The target is the molybdopterin synthase sulfur carrier subunit from Bacillales: MINVLLFAGIREKAGRDTIRCERKGITVGELKLWLAETYPELADDMKRVMIAVNEEFADDSTVLKDGDQVAVIPPVSGG

The starting binder is a nanobody, numbered sequentially along its chain: QVQLQESGGGLVQAGGSLRLSCAASGNGSSLAVMGWYRQAPGKEREFVAAILRSGSAKYADSVKGRFTISRDNAKNTVYLQMNSLKPEDTAVYYCASLIGGYWGQGTQVTVSS

Co-folded model of the target and the binder:
């Protein structure tokens, strides 16, 4: 179980603070694709977010483990 | 409510250094992810660097190796050390709370050739 934490405008679009993902052995990049596919309202945001895994910035190649806490950090709007 | 105040901007020659500071008022999760963005004339605002409360940092490719973001959690202050500055770094630099969606007013950095 991967716990996905949502904030700010992404949280508002999703209507929830968290999403639980039961996929195993996926990367951060694969998680973003799954989020965009499963929650189409977030699809554009997933192109621009930064990801932190257990309080550390992670790139798309980072492999996720059971129990990981994944923060989806929205870009601050440029205006 | 979070308020962000940048300082440290100015005019500097190419190859020089500046250190920007961002004092944040507020508490809690809104300050968990802090960062710097910049906007040059006629361009869109772009990401520069971000830092987590843990100290983990992420940088735009254009500044990696030249800029260092840091924070003092006790003072609620975020810093951007800018070394080896280029004319292309000329912009208004904005401090941001990425989780809270708050911006500072911006501080001008001008790098002369």
């Amino acid at each position: 179980m991967i716990n996905v934490l949502l904030f700010a405008g992404i949280r508002e679009k999703a209507g929830r603070d968290t999403i639980r993902c039961e996929r195993k052995g996926i990367t951060v990049g694969e998680l973003k694709l799954w989020l965009a596919e499963t929650y189409p309202e977030l699809a554009d945001d997933m192109k621009r977010v930064m990801i932190a895994v257990n309080e550390e910035f992670a790139d798309d190649s980072t492999v996720l483990k059971d129990g990981d806490q994944v923060a989806v950090i929205p870009p601050v709007s440029g205006g | 409510q979070v308020q962000l105040q940048e300082s440290g901007g100015g005019l500097v020659q190419a190859g020089g250094s500046l250190r920007l500071s961002c004092a944040a008022s507020g508490n809690g999760s809104s300050l968990a992810v802090m960062g710097w963005y910049r906007q040059a004339p006629g361009k869109e605002r772009e990401f520069v660097a971000a830092i987590l409360r843990s100290g983990s940092a992420k940088y735009a490719d254009s500044v990696k190796g030249r800029f260092t973001i840091s924070r003092d959690n006790a003072k609620n202050t975020v810093y951007l050390q800018m070394n080896s500055l280029k004319p292309e770094d000329t912009a208004v630099y904005y401090c941001a709370s990425l989780i809270g969606g708050y911006w500072g007013q911006g501080t001008q950095v001008t790098v002369s050739s």

Every structure, gain, loss and neutral effect described here is computed rather than measured.

## Variant 1: Ile99Leu

The Ile99Leu form of the binder is predicted to grip the target about as tightly as the starting design, which remains the reference. In CDR3, Ile99 rests against the target's Phe7, and leucine keeps that contact while also reaching the target's Ile73. The two hydrophobic isomers appear to serve this nonpolar patch similarly well.

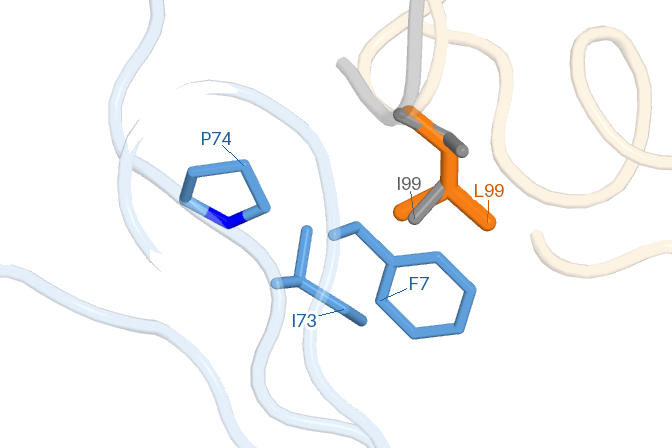
Ile99Leu near target Phe7, Ile73 and Pro74, with the old side chain gray, the new one orange and target residues blue. The close-ups each come from a single predicted structure, whose polar contacts are dashed; the text follows the consensus of the predictions, so the two can differ.

## Variant 2: Ser54Lys, Ala57Leu, Ile99Phe

Together, Ser54Lys, Ala57Leu and Ile99Phe reduce predicted binding, so the reference stands. In CDR2, Lys54 stays against the target's Glu55 but lacks serine's hydrogen bond to its backbone, while Leu57, like alanine, only grazes target Phe57. Phe99 contacts target Phe7 and Ile73, and the binder's Trp103 loses its hydrogen bond to the target's Ser77 backbone. Lost hydrogen bonding may contribute, but no substitution can be singled out.

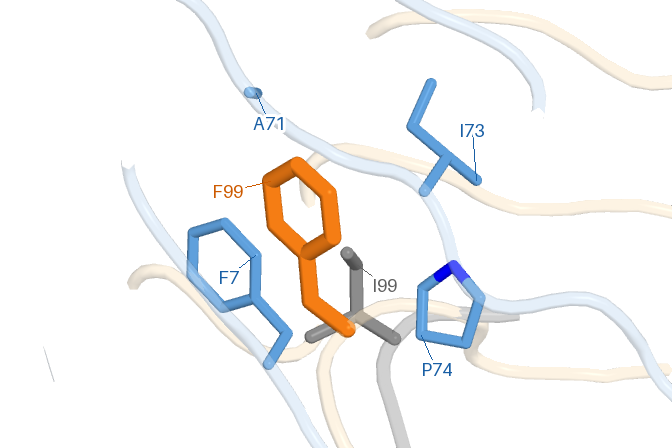
Ile99Phe beside target Phe7, Ala71, Ile73 and Pro74.

## Variant 3: Gly101Glu

The modelled interface after Gly101Glu is more stable, and this variant becomes the reference. Gly101 in CDR3 has no lasting target contact, whereas glutamate lies against the target's Ala8. The added packing, or reduced loop flexibility, may outweigh the accompanying loss of the hydrogen bond from binder Trp103 to target Ser77.

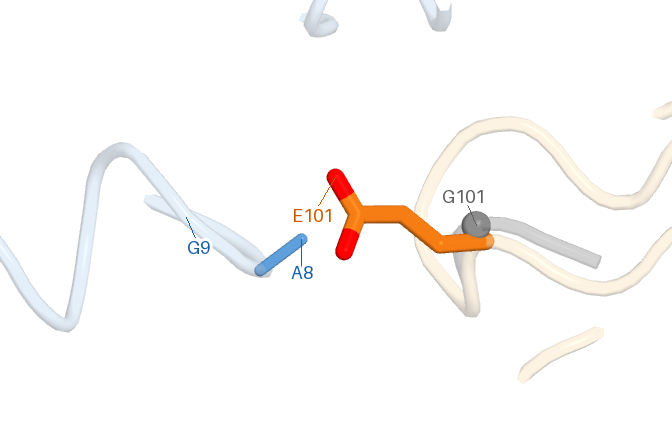
Gly101Glu beside target Ala8 and Gly9.

## Variant 4: Leu52Asn, Ala57Arg, Leu98Gln

For Leu52Asn, Ala57Arg and Leu98Gln combined, predicted binding is much lower, and the reference is kept. No reliable binding arrangement emerges. In the reference, Leu52 of CDR2 covers target Glu55, Glu56 and Phe57, and Leu98 of CDR3 meets target Ile73 and Val76. Polar amides probably replace these leucines poorly, although arginine at the peripheral position 57 may also matter.

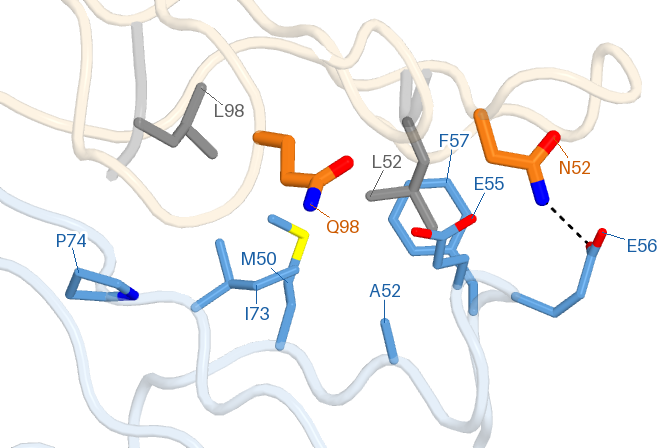
Leu52Asn and Leu98Gln with target Met50, Glu55, Glu56, Phe57 and Ile73.

## Variant 5: Ser56Lys, Ala57Leu, Leu98Tyr

With Ser56Lys, Ala57Leu and Leu98Tyr, predicted affinity decreases sharply, leaving the reference in place. The model cannot place this binder with confidence. The original Ser56 of CDR2 sits against target Glu56 and hydrogen-bonds to the backbone of target Phe57. Lysine might disturb that fit, or tyrosine might crowd the site of Leu98, but neither can be separated from Ala57Leu.

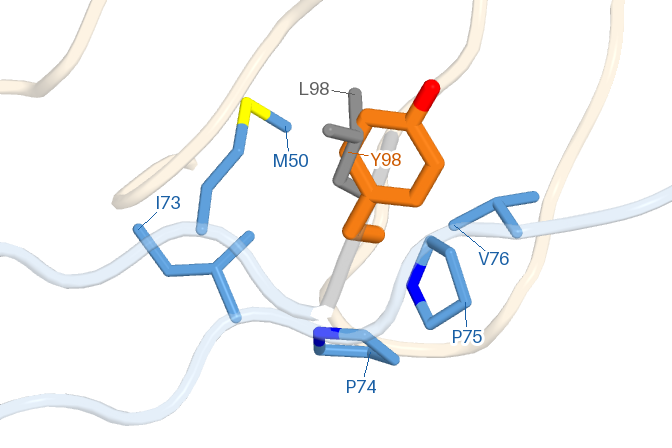
Leu98Tyr laid onto the reference pose, near target Met50, Ile73 and Val76.

## Variant 6: Ser29Glu, Leu52Ile, Ile99Leu

For the Ser29Glu, Leu52Ile and Ile99Leu variant, predicted binding improves, and all three substitutions enter the reference. Position 29 in CDR1 has no stable contact before or after. Ile52 preserves the packing on target Glu55, Glu56 and Phe57, and Leu99 adds target Ile73 to Phe7.

The binder's Glu101 also gains a hydrogen bond to the target's Gly9 backbone and contact with target Pro74. Since Ile99Leu alone is roughly neutral, the gain probably requires at least one of its companions.

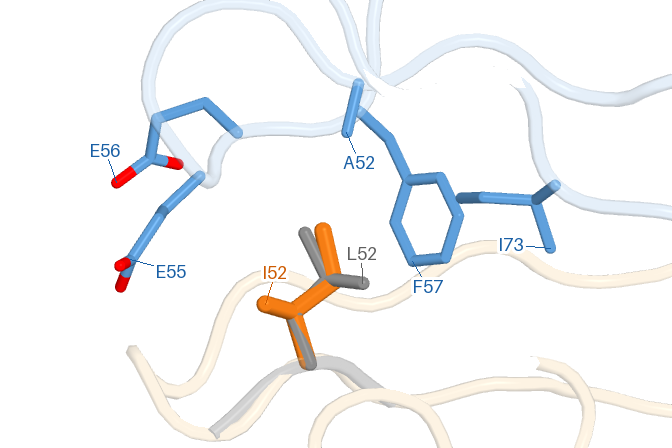
Leu52Ile beside target Glu55, Glu56 and Phe57.

## Variant 7: Leu31Thr, Ala57Thr

The form carrying Leu31Thr and Ala57Thr is expected to grip the target about as tightly as the reference, and is not carried forward. Neither residue at position 31 in CDR1 holds a target contact, and Thr57 only brushes target Phe57, as alanine does. Such marginal positions seem to tolerate a small polar side chain.

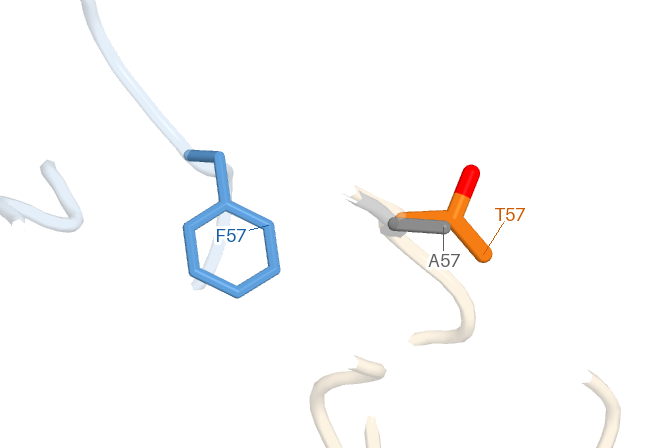
Ala57Thr beside target Phe57.

## Variant 8: Ser56Asp, Ala96Ser, Leu98Phe

The net effect of Ser56Asp, Ala96Ser and Leu98Phe is to reduce predicted binding, so the reference holds. Asp56 keeps the hydrogen bond to the target's Phe57 backbone but loses serine's bond to target Glu56, placing like charges together. In CDR3, Ser96 retains alanine's contact with target Val76, and Phe98 adds target Met50 to Ile73 and Val76. Charge repulsion or a poorer nonpolar fit could outweigh that wider reach.

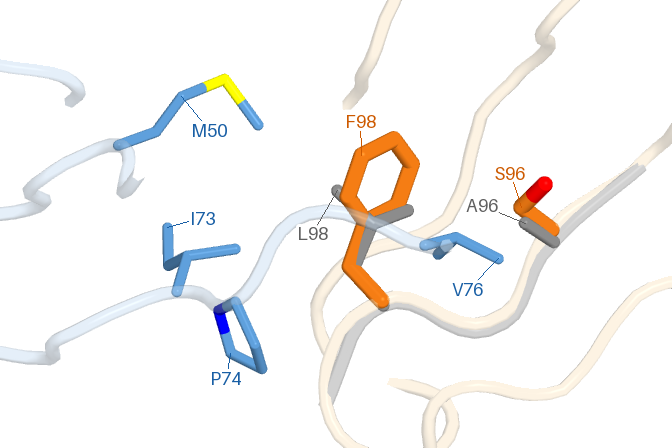
Leu98Phe and Ala96Ser near target Met50, Ile73 and Val76.

## Variant 9: Ala50Met, Ser56Ile, Leu99Phe

After Ala50Met, Ser56Ile and Leu99Phe, the modelled interface is far less stable, and the reference is retained. No dependable complex is obtained. All three side chains grow at existing contacts: Ala50 of CDR2 meets target Phe57, Ser56 hydrogen-bonds to target Glu56 and Phe57, and Leu99 meets target Phe7 and Ile73. Crowding and loss of the serine hydroxyl are possible causes.

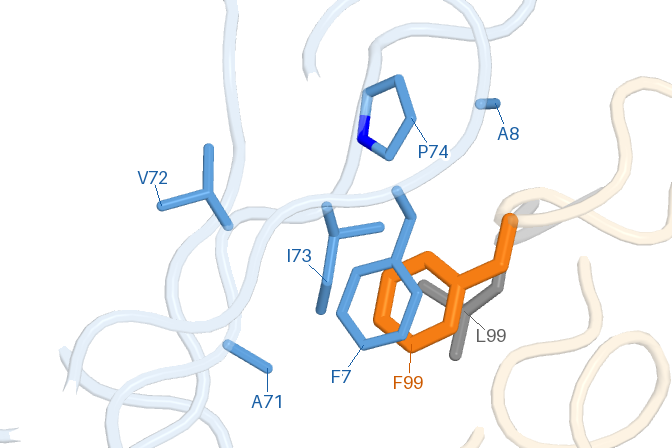
Leu99Phe laid onto the reference pose, near target Phe7, Ile73 and Pro74.

## Variant 10: Ser30Ala, Gly100Val

For Ser30Ala with Gly100Val, computed binding is higher, making this the new reference. Position 30 in CDR1 still has no persistent contact, and Val100 in CDR3 skims target Ala8 just as glycine does. The binder's Ser56 even loses its hydrogen bond to target Glu56. These contacts do not explain the gain, though replacing glycine might stiffen the loop.

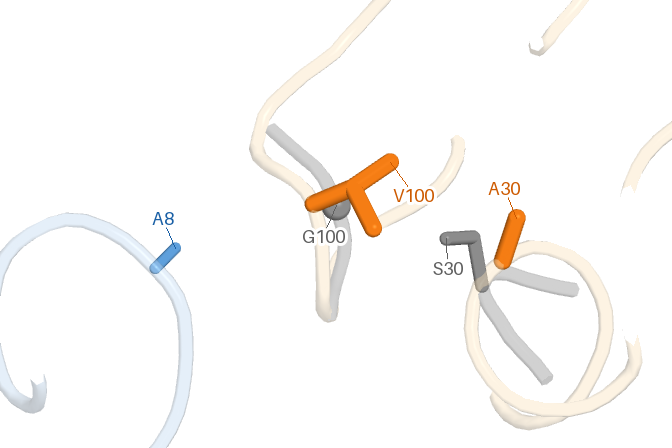
Gly100Val and Ser30Ala, with target Ala8.

## Variant 11: Leu99Asp

With Leu99Asp, affinity is expected to fall steeply, and the reference keeps leucine. Aspartate still touches target Phe7 but no longer reaches target Ile73. The binder's Glu101 loses target Pro74, and its Glu29 loses two interactions present in the current reference: packing on target Phe7 and a salt bridge to target Arg11. A carboxylate is costly to strip of water at a nonpolar patch, and here it seems to unsettle other contacts too.

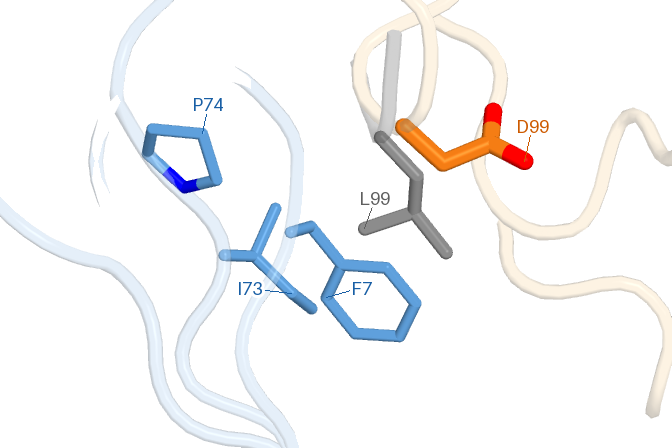
Leu99Asp beside target Phe7, Ile73 and Pro74.

## Variant 12: Ala57Ser, Leu98Gly, Glu101Asp

For the Ala57Ser, Leu98Gly and Glu101Asp variant, predicted binding deteriorates greatly, and the reference stays. Ser57 remains peripheral, while Gly98 has only glancing contact with target Ile73, Pro74 and Val76. The shorter Asp101 leaves target Ala8, Gly9 and Pro74 for Val76 and Ser77, hydrogen-bonding to the latter. Binder Glu29 again loses both interactions. The new hydrogen bonds apparently cannot offset these losses.

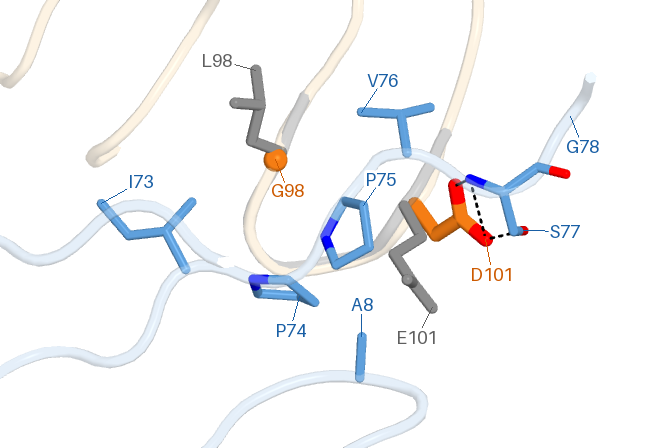
Glu101Asp and Leu98Gly near target Ala8, Ile73, Val76 and Ser77.

## Variant 13: Ala50Tyr, Ser97Tyr, Glu101Ile

The Ala50Tyr, Ser97Tyr and Glu101Ile form is predicted to grip the target much less tightly and does not replace the reference. Its position on the target is uncertain. Large rings replace small binder residues beside target Phe57 and Val76, and Ile101 cannot make glutamate's side-chain hydrogen bond to target Gly9. Any of these changes could contribute.

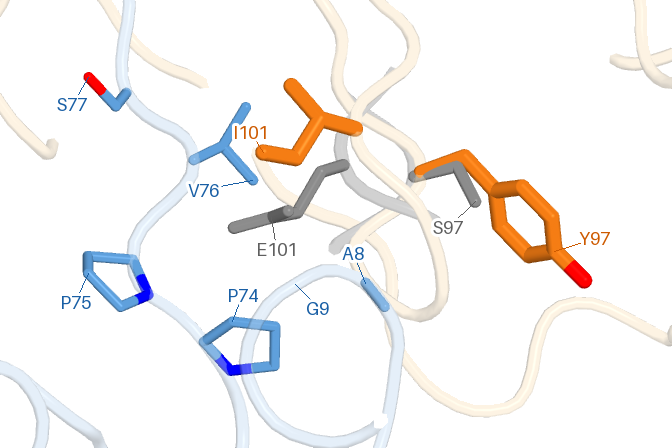
Glu101Ile and Ser97Tyr laid onto the reference pose, near target Ala8, Gly9 and Val76.

## Variant 14: Ala50Asn, Ser56Ala, Leu99Ile

Combining Ala50Asn, Ser56Ala and Leu99Ile greatly reduces predicted binding, so the reference is unchanged. No trustworthy pose results. Isoleucine and leucine perform similarly at position 99 in variant 1, which casts suspicion on CDR2. There, Asn50 brings a larger polar group to a contact with target Phe57, and Ala56 lacks a hydroxyl for bonding to that residue's backbone.

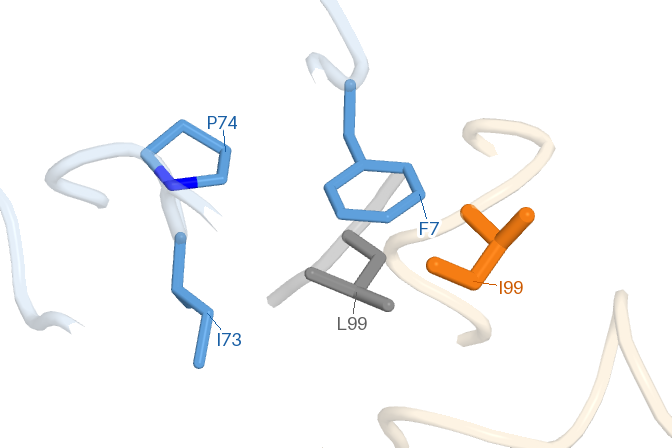
Leu99Ile beside target Phe7, Ile73 and Pro74.

## Variant 15: Ala50Met, Leu98Ile, Glu101Tyr

The interface after Ala50Met, Leu98Ile and Glu101Tyr is computed to be much less stable, and the reference is kept. Met50 extends beyond target Phe57 to target Met50 and Val76, but Ile98 loses Val76 and only grazes target Ile73 and Pro74. Tyr101 retains target Ala8 and Pro74 without the Gly9 hydrogen bond. Binder Val33 and Trp103 also lose their packing on target Ile73 and Val76, respectively, suggesting a disturbed hydrophobic core.

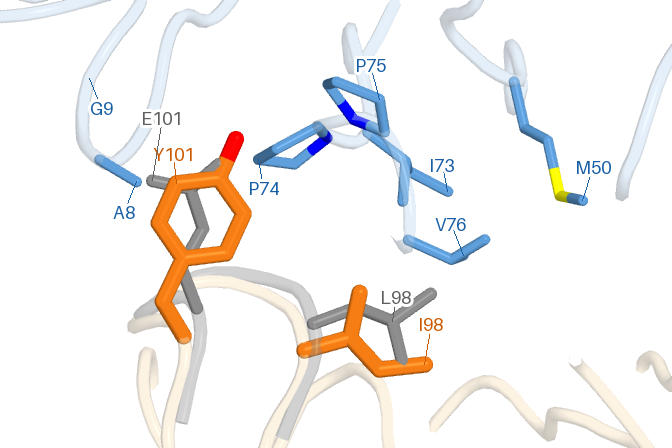
Glu101Tyr and Leu98Ile near target Ala8, Gly9, Ile73, Pro74 and Val76.

## Variant 16: Ile52Leu, Glu101Tyr

For Ile52Leu with Glu101Tyr, predicted binding is far lower, and the reference stands. Leu52 keeps the contacts with target Glu55, Glu56 and Phe57. Tyr101 instead abandons target Ala8, Pro74 and the Gly9 hydrogen bond for Pro75 and Val76. That shift makes tyrosine the likelier cause, although neither substitution is tested alone.

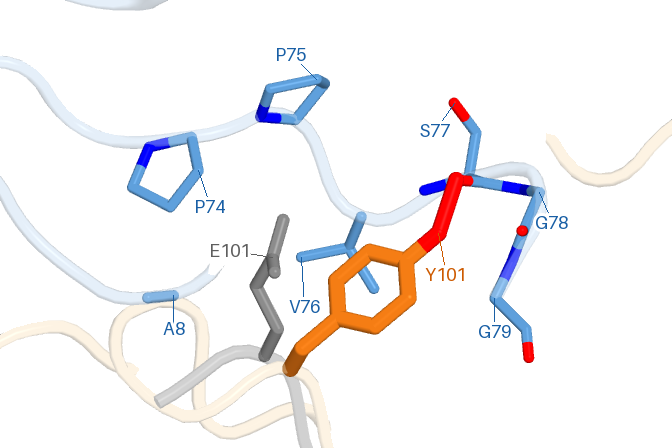
Glu101Tyr near target Ala8, Pro74, Pro75 and Val76.

## What the predictions favor

The best design is variant 10, which carries Ser29Glu, Ser30Ala, Leu52Ile, Ile99Leu, Gly100Val and Gly101Glu. It has a confidently modelled interface and is predicted to bind far better than the starting design: QVQLQESGGGLVQAGGSLRLSCAASGNGEALAVMGWYRQAPGKEREFVAAIIRSGSAKYADSVKGRFTISRDNAKNTVYLQMNSLKPEDTAVYYCASLLVEYWGQGTQVTVSS

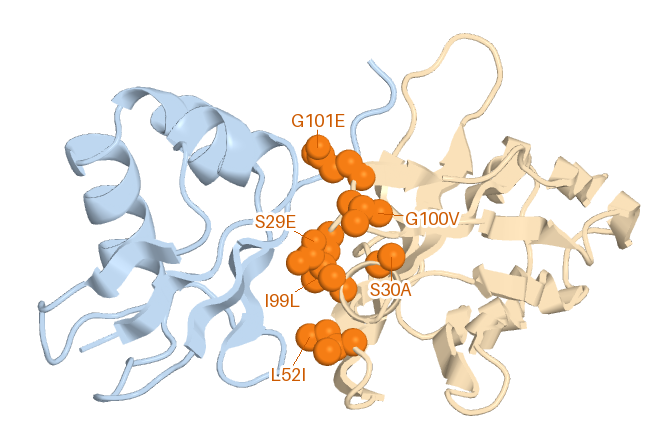
The final complex, with the target pale blue, the binder pale orange and side chains that differ from the start as orange spheres.

The predictions favor aliphatic packing on the target's Phe7, Ile73 and Val76, with leucine at binder position 98 and leucine or isoleucine at 99, supported by Val33, Tyr37, Ala96 and Trp103. Around target Met50 and Glu55 to Phe57, they favor a small Ala50, an aliphatic residue at 52 and serines at 54 and 56 that bond to the target's backbone, alongside the untested Phe47 and Lys58. Glutamate suits position 101, where it reaches target Ala8, Gly9 and Pro74, and Glu29 pairs with target Arg11.

The clearest thing to avoid is aspartate at 99. Enlarging Ala50, replacing Ser56, Leu98 or Glu101, and placing phenylalanine at 99 also accompany weaker predicted binding, though only in combinations that leave the individual costs uncertain.